# Reshaping a minibinder against FliJ

A tyrosine stands out among the leucines and charged residues on one helical face of FliJ, a flagellar export protein from Paenibacillus and the target here. The binder is a 71-residue helical minibinder. Every structure below is a computer model, and every effect on binding is estimated from those models rather than measured.

Target sequence: MRFAYPLQKIVDLKANEKKQAESSLSQAISFLNEEERKRDELSQAKLSLQEQLTGENAEKLAVSEMMLIQQYIDHLDDQIRKTGMSIVQAERAVESRRQQLTERMVDEKVWVKAREKAHSAHKERVEKQSQNQLDDLALARRRNA

Starting binder: PSIREFLRMIEEIIDELERPPPGSIKERVKALRLVFDPIEIDLRRNPDPEAEEQAERVLRRLERAERYAAQ

Folding the sequences together gives this model.
């Protein structure tokens, strides 16, 4: 016999809310990873330019080139600082979305457990009904014999 | 300085390199490339049509200077 749960629409709603929270968390993590990559790229560019201002390399540069490089390093430092603040905010967003997902997981678990309990009770009723029919047939056979 | 100002500074330095050569051009052109490449990345993130046209001109001139420096 098939099991049709009367409150299945509510179970489906809670599953969908969890799925939406999972997507929201995934988007927040993706943004954080993008910001971290941006910081790493800015840092690498800064290191490469700093190498040009040291040792043998610096001796081969005109003053105008040294000034350009230093001014652009200062620009990169500002961008690295701003990206660092963005990373802190992105980390907070990831934690907030993780918390929201946990709440939706708990909500869904309540409804999934209720459905499983109803399913188990249905299965027991069907098994008892089937056993009663077999007992009735066995009793009828004894009376005819 | 704005990205347009950095691009203008690069063009002015290239103009200086196209006059009678002082010392080693190779290291000087390499330094300009190290500033230009991150500028181009920044423009992809923050589009500015005038700066993009200027960057294209700078790129062509920088590539020409790089080929000359490689001789």
């Amino acid at each position: 016999m098939r099991f049709a749960y009367p409150l299945q629409k509510i179970v489906d709603l809670k599953a969908n809310e969890k799925k939406q929270a999972e997507s929201s968390l995934s988007q927040a993590i993706s943004f954080l990873n993008e910001e971290e990559r941006k910081r790493d790229e800015l840092s690498q560019a800064k290191l490469s330019l700093q190498e040009q201002l040291t040792g043998e390399n610096a001796e081969k540069l005109a003053v105008s080139e040294m000034m350009l490089i230093q001014q652009y390093i200062d620009h990169l430092d500002d961008q690295i600082r701003k990206t660092g603040m963005s990373i802190v905010q992105a980390e907070r967003a990831v934690e907030s979305r993780r918390q929201q997902l946990t709440e939706r997981m708990v909500d869904e678990k309540v409804w999934v457990k209720a459905r499983e309990k109803a399913h188990s009770a249905h299965k027991e009723r069907v098994e008892k009904q089937s056993q009663n029919q077999l007992d009735d047939l066995a009793l009828a056979r004894r009376r005819n014999a | 300085p704005s990205i347009r100002e950095f691009l203008r500074m690069i063009e002015e330095i290239i103009d200086e390199l196209e006059r009678p050569p002082p010392g080693s051009i190779k290291e000087r052109v390499k330094a300009l490339r190290l500033v230009f490449d991150p500028i181009e990345i920044d423009l992809r993130r923050n589009p500015d049509p005038e700066a993009e046209e200027q960057a294209e001109r700078v790129l062509r001139r920088l590539e020409r200077a790089e080929r000359y420096a490689a001789q």

Each step changes the baseline, the best design so far.

## Step 1. Positions 6, 27, 39 and 42

The binder's Phe6 goes to Trp, Glu27 to Asp, Ile39 to Leu and Asp42 to Met. Their original contacts are unknown, because the starting design cannot be placed reliably on FliJ. The set is predicted to diminish binding and is dropped. Its placement is also uncertain, so no contact explains the loss.

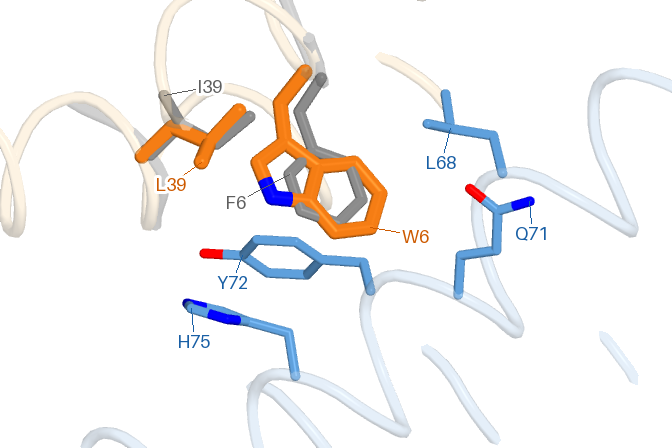
Binder Phe6 to Trp and Ile39 to Leu near target Leu68, Gln71, Tyr72 and His75, with old side chains gray, new ones orange and target residues blue. Throughout, dashed lines are the polar contacts of just the one model drawn; only those that persist from model to model count as bonds in the text.

## Step 2. Positions 13, 28 and 38

Again without known contacts, binder Ile13 changes to His, Arg28 to Tyr and Pro38 to Val. Predicted binding diminishes, and the start remains the baseline. No dependable arrangement emerges to show why.

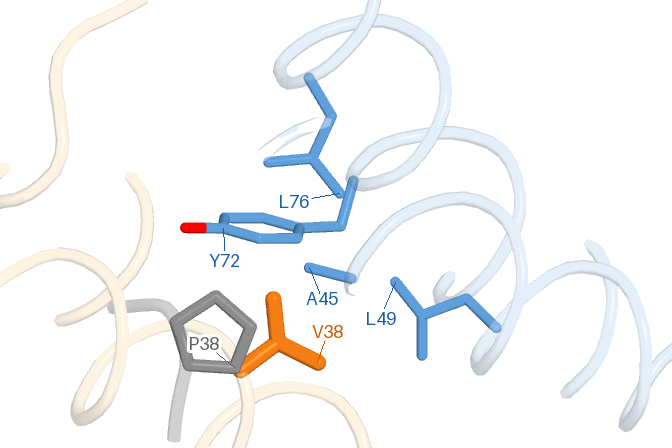
Binder Pro38 to Val, with target Ala45, Leu49, Tyr72 and Leu76.

## Step 3. Positions 27, 37, 38 and 52

The still unplaced binder takes Glu27 to Ala, Asp37 to Asn, Pro38 to Glu and Glu52 to Gly. Together they are predicted to boost binding, and all four enter the baseline.

Ala27 now rests against target Lys60. Glu38 lies against target Ala45 and Tyr72, and its backbone hydrogen-bonds to that tyrosine. Asn37 and Gly52 make no lasting contact. Removing a proline may let helix 2 sit more regularly against FliJ, but no change is isolated, and losing it did not suffice in step 2.

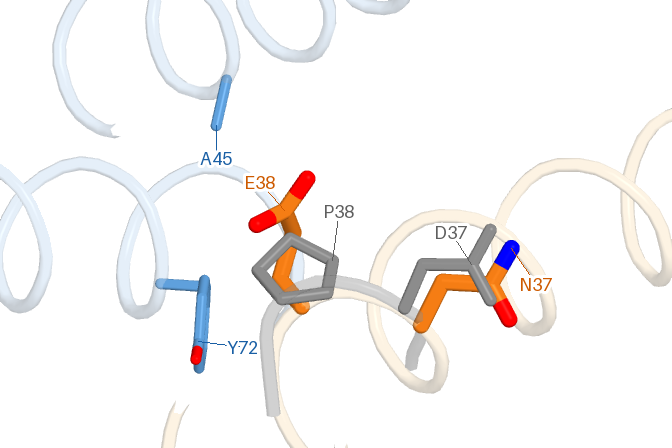
Binder Pro38 to Glu and Asp37 to Asn, with target Ala45 and Tyr72.

## Step 4. Positions 3, 9 and 10

In binder helix 1, Ile3 changes to Asn, Met9 to Gln and Ile10 to Gln. Ile3 grazes target Tyr72 and His75, while Met9 leans on target Leu68 and Ile10 brushes it. The trio is predicted to diminish binding sharply and is discarded. The binder loses its defined position, plausibly because polar amides cover this greasy patch poorly.

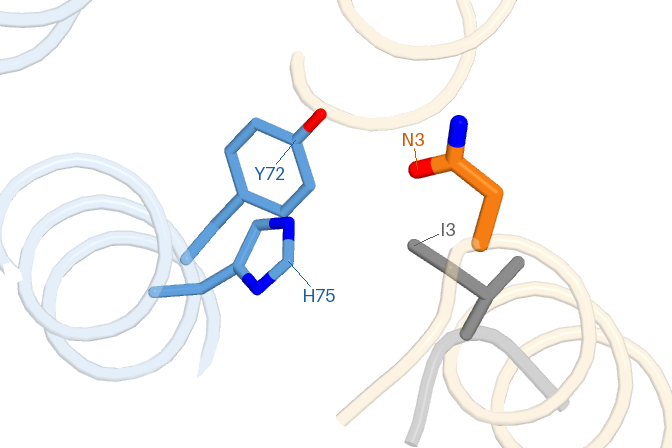
Binder Ile3 to Asn, with target Tyr72 and His75.

## Step 5. Positions 6, 27 and 31

The changes are Phe6 to Arg, Ala27 to Val and Ala31 to Val. Phe6 nestles among target Leu68, Gln71, Tyr72 and His75, Ala27 meets target Lys60, and Ala31 skims target Leu61 and Ile69. Modelled binding diminishes greatly, so the baseline stands. The new contacts cannot be trusted, though trading a well-surrounded ring for a charge is a likely cost.

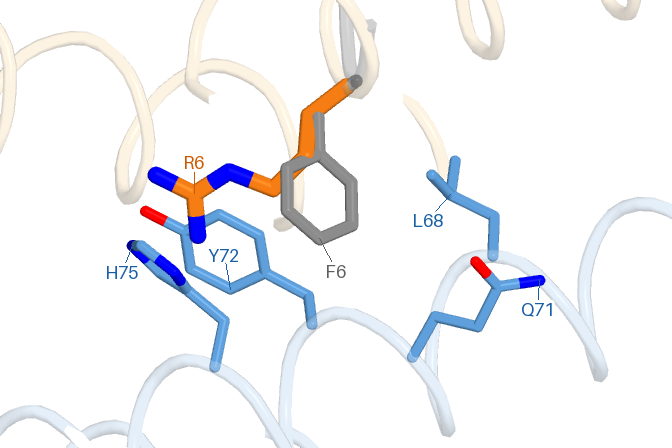
Binder Phe6 to Arg, overlaid on the earlier design's pose, with target Leu68, Gln71, Tyr72 and His75.

## Step 6. Positions 3, 17, 35 and 38

Binder Ile3 goes to Met, Leu17 to Gln, Val35 to Ile and Glu38 to Met. Ile3 only grazes FliJ, as Leu17 does at target Glu65. Val35 presses on target Leu68 and Tyr72, and Glu38 on target Ala45 and Tyr72. This combination is predicted to diminish binding and is left behind. With the complex unresolved, the cause stays open.

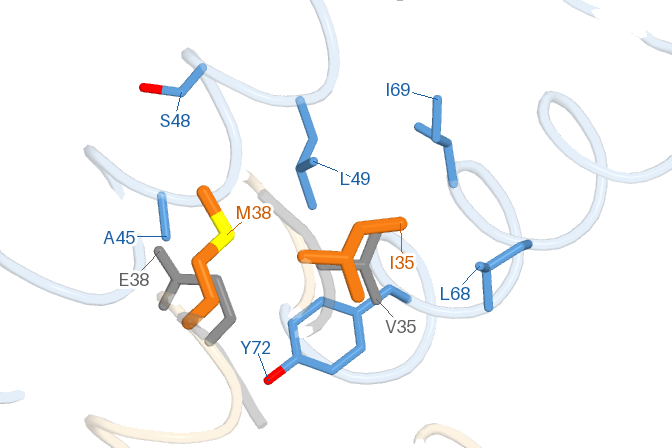
Binder Val35 to Ile and Glu38 to Met, with target residues including Ala45, Leu68, Ile69 and Tyr72.

## Step 7. Positions 13, 38 and 52

Next come Ile13 to Met, Glu38 to Phe and Gly52 to Ala. Ile13 touches target Ser64, Glu65 and Leu68, Glu38 sits at target Ala45 and Tyr72, and Gly52 has no stable partner. A boost in binding is predicted, making this the baseline.

Met13 keeps the same neighbours. Phe38 retains the backbone bond and also reaches target Ser48 and Leu49. Binder Leu34 gains contact with that leucine, while binder Glu16 loses a hydrogen bond to target Ser64. Broader nonpolar contact may help, as may alanine steadying helix 3.

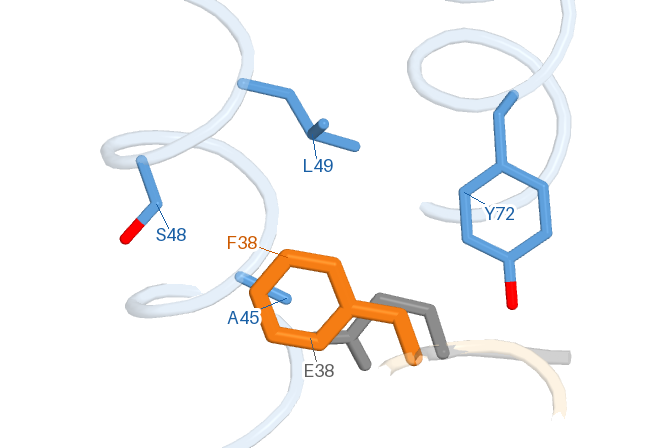
Binder Glu38 to Phe, with target Ala45, Ser48, Leu49 and Tyr72.

## Step 8. Positions 4, 38 and 53

Binder Arg4 changes to Met, Phe38 to Glu and Glu53 to Arg. Only Phe38 steadily engages FliJ, at its Ala45, Ser48, Leu49 and Tyr72. Binding is predicted to diminish steeply, and nothing is kept. No reliable complex forms in the model. Losing the ring could contribute, but Glu38 was compatible with a defined interface in step 3.

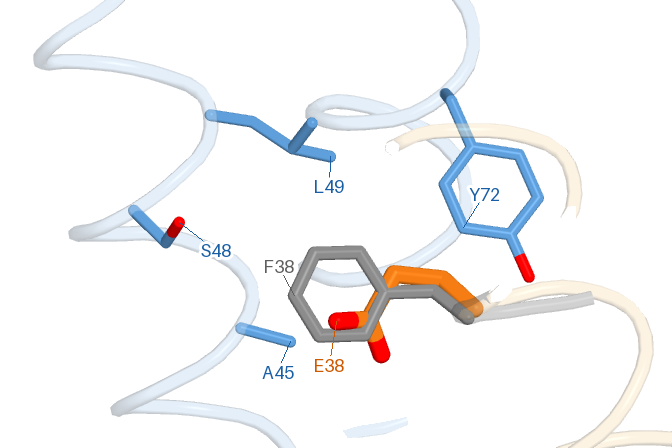
Binder Phe38 to Glu, with target Ala45, Ser48, Leu49 and Tyr72.

## Step 9. Positions 13, 34 and 38

This step takes Met13 to Gln, Leu34 to Ala and Phe38 to Glu. Met13 covers target Ser64, Glu65 and Leu68, and Leu34 meets target Ser48, Leu49 and Gln52, overlapping the patch under Phe38. The prediction is greatly diminished binding, so the baseline holds. Placement becomes uncertain, perhaps because too much hydrophobic surface disappears at once.

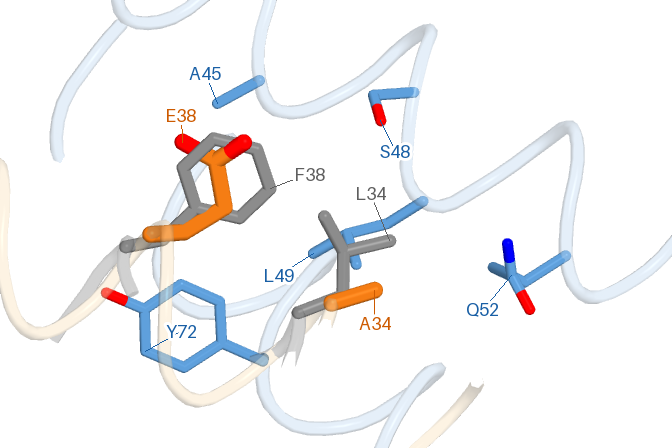
Binder Phe38 to Glu and Leu34 to Ala, with target Ala45, Ser48, Leu49, Gln52 and Tyr72.

## Step 10. Positions 4, 20 and 38

Binder Arg4 goes to Met, loop residue Pro20 to Val and Phe38 to Glu. Of these, just Phe38 has steady contacts, around target Leu49 and Tyr72. The set is predicted to boost binding and becomes the baseline.

Glu38 holds target Ala45 and Tyr72, backbone bond included. Binder Ala31 gains target Glu65 and binder Val35 gains target Ile69, while Leu34 leaves target Leu49 and Asp42 loses its hydrogen bond to target His75. Step 8 shares two of these changes, so the contrast lies in adding Val20, keeping Glu53, or both. Like Met4, neither steadily touches FliJ, which suggests an indirect effect through the binder's shape.

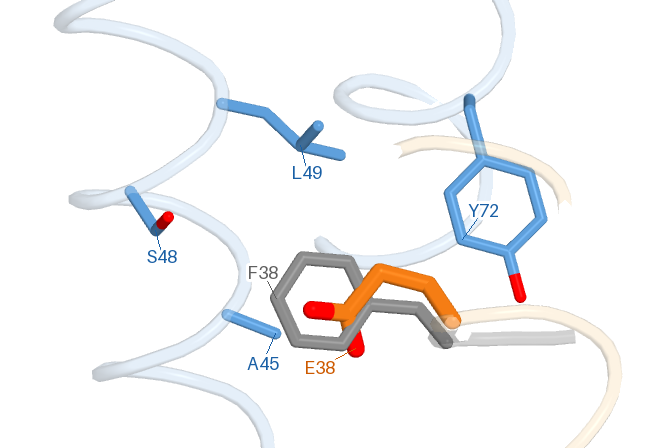
Binder Phe38 to Glu beside target Ala45, Ser48, Leu49 and Tyr72.

## Step 11. Positions 4, 13, 27 and 41

The changes are Met4 to Arg, Met13 to Ile, Ala27 to Glu and Ile41 to Arg. Met13 contacts target Ser64, Glu65 and Leu68, Ala27 contacts target Lys60, and the others have no regular partner. Predicted binding is essentially unchanged, and the baseline stays.

Ile13 and Glu27 keep those neighbours, suggesting some tolerance at both positions. Binder Glu16 hydrogen-bonds to target Ser64 but nears the like charge of target Glu65. Binder Phe6, Ala31 and Val35 lose touch with target Leu68, Glu65 and Ile69, respectively.

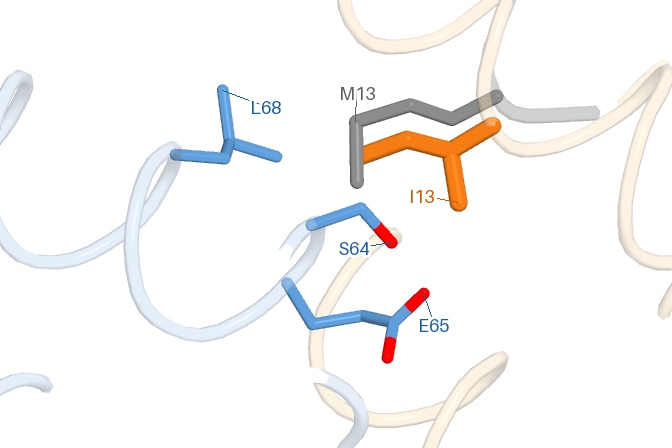
Binder Met13 to Ile, with target Ser64, Glu65 and Leu68.

## Step 12. Positions 9, 28 and 31

Binder Met9 changes to Tyr, Arg28 to Ile and Ala31 to His. Met9 rests on target Leu68. Arg28 and Ala31 both meet target Leu61 and Glu65, the arginine forming a salt bridge with that glutamate. These changes are predicted to diminish binding severely and are dropped. The binder no longer settles in a clear position; the missing charge and crowding at position 31 are both plausible causes.

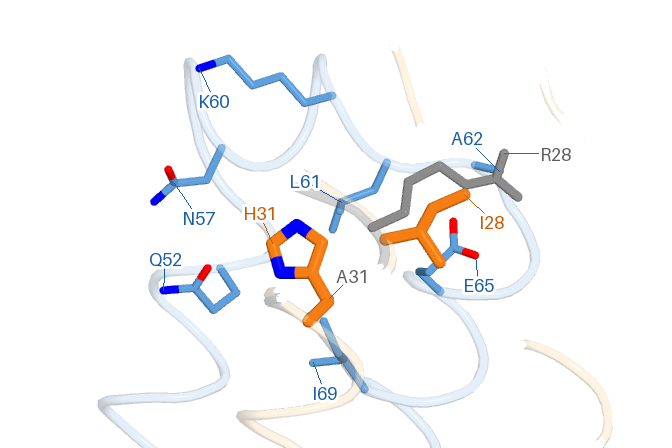
Binder Ala31 to His and Arg28 to Ile, overlaid on the earlier design's pose, with target residues including Lys60, Leu61, Glu65 and Ile69.

## Step 13. Positions 6, 38 and 42

Here binder Phe6 goes to Tyr, Glu38 to Arg and Asp42 to Tyr. Phe6 and Glu38 both adjoin target Tyr72, and Asp42 hydrogen-bonds to target Gln79. Computed binding diminishes markedly, leaving the baseline in place.

Tyr6 bonds to the backbone of target Gln71 but loses target His75. Arg38 keeps its neighbours without the backbone bond, and Tyr42 merely brushes target His75 and Gln79. Binder Ala31 parts from target Leu61 and Glu65, and binder Arg45 from target Lys38. The new hydrogen bond apparently cannot offset such widespread loosening.

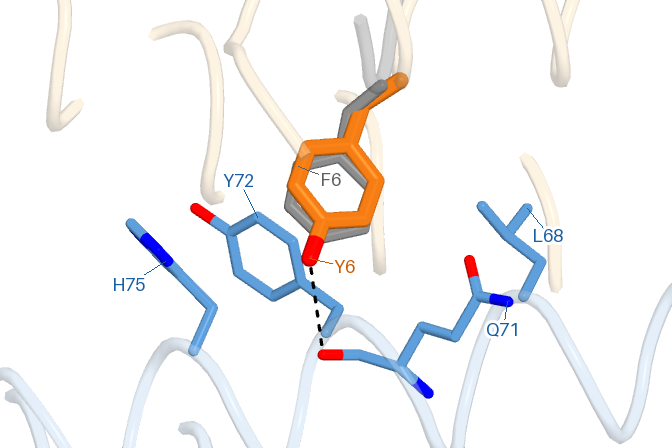
Binder Phe6 to Tyr, with target Leu68, Gln71, Tyr72 and His75.

## Step 14. Positions 9, 23 and 38

The binder takes Met9 to Gln, Gly23 to Ser and Glu38 to Gly. Met9 touches target Leu68, Glu38 touches target Ala45 and Tyr72, and Gly23 has no lasting contact. Binding is expected to diminish greatly, and the variant is set aside.

Gln9 still meets target Leu68, and Ser23 skims target Lys60. Gly38 keeps only its backbone bond to target Tyr72. Binder Ile39 adds a similar bond and Leu34 reaches target Ser48 and Leu49, but Ala31 leaves target Leu61 and Glu65, and Val35 leaves target Ile69. Glycine may loosen helix 2, though its share is not isolated.

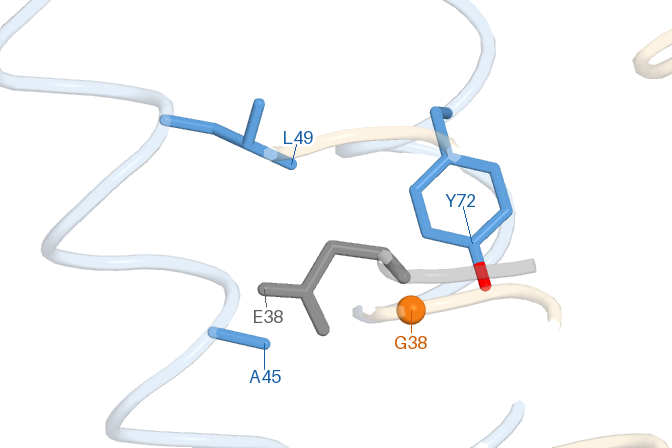
Binder Glu38 to Gly, with target Ala45, Leu49 and Tyr72.

## Step 15. Positions 6, 27, 28 and 34

Binder Phe6 changes to Trp, Ala27 to Val, Arg28 to Phe and Leu34 to Ile. In that order, the old residues touch the target's Tyr72 patch, Lys60, Leu61 with Glu65, and Gln52. The set is predicted to diminish binding heavily and is not retained. Its geometry is unreliable, but extra bulk and the lost salt bridge could each matter.

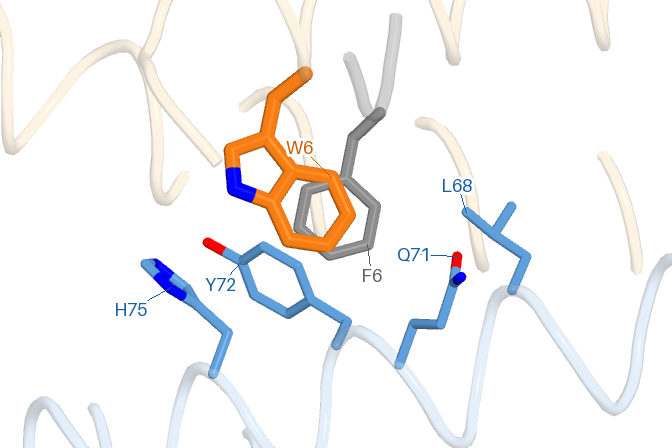
Binder Phe6 to Trp, with target Leu68, Gln71, Tyr72 and His75.

## Step 16. Positions 17, 28, 31 and 34

The changes are Leu17 to Ile, Arg28 to Gln, Ala31 to Tyr and Leu34 to Gln. Leu17 grazes target Glu65, Arg28 and Ala31 sit against target Leu61 and Glu65, and Leu34 meets target Gln52. Sharply diminished binding is predicted, so the baseline remains. No trustworthy contacts emerge. Glutamine cannot form the salt bridge, and tyrosine may not fit where alanine does.

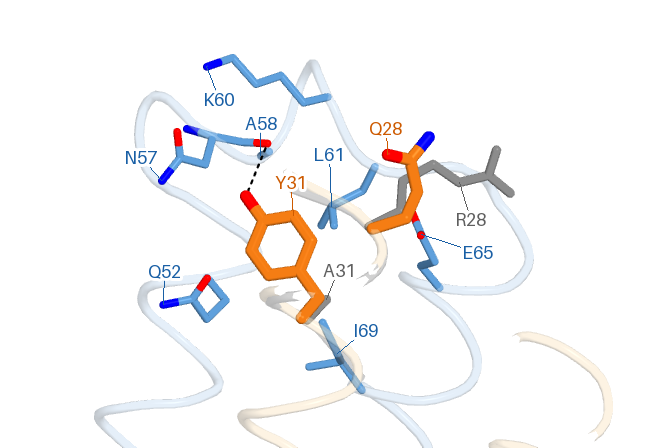
Binder Ala31 to Tyr and Arg28 to Gln, with target residues including Gln52, Leu61, Glu65 and Ile69.

## What FliJ wants from a binder

The best design is that of step 10, with a confidently modelled interface and far better predicted binding than the start. It carries Arg4 to Met, Ile13 to Met, Pro20 to Val, Glu27 to Ala, Asp37 to Asn, Pro38 to Glu and Glu52 to Ala.

Final binder: PSIMEFLRMIEEMIDELERVPPGSIKARVKALRLVFNEIEIDLRRNPDPEAAEQAERVLRRLERAERYAAQ

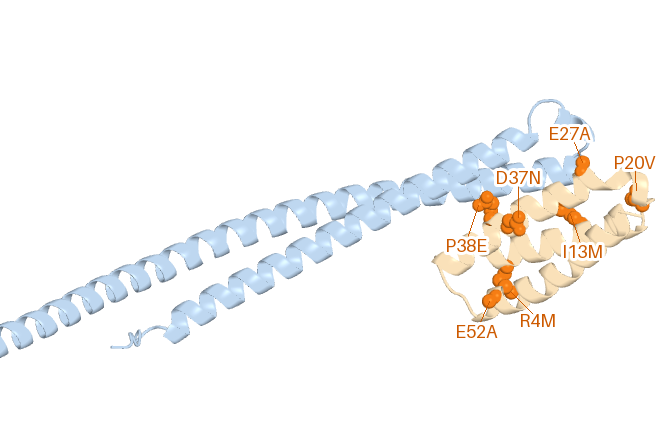
The whole final complex, with the target pale blue, the binder pale orange and side chains that differ from the start as orange spheres.

Because changes always come in groups, preferences at single positions are inferences. The predictions favor hydrophobic cover for target Leu68, Ile69 and Tyr72, supplied by binder Phe6, Met9, Ile10, Val35, Ile39 and either Met or Ile at 13. At binder position 38 they favor a residue, such as Glu or Phe, that lies against target Ala45 and Tyr72 while its backbone bonds to the tyrosine.

Around that core, they favor a small Ala31 and Leu34 in the binder, along with matched polar partners: Arg28 for target Glu65, Arg45 for target Glu41 and Asp42 for target Gln79. They disfavor combinations that make helix 1's contact face polar, replace Phe6 or Arg28, enlarge Ala31, or leave proline or glycine at position 38.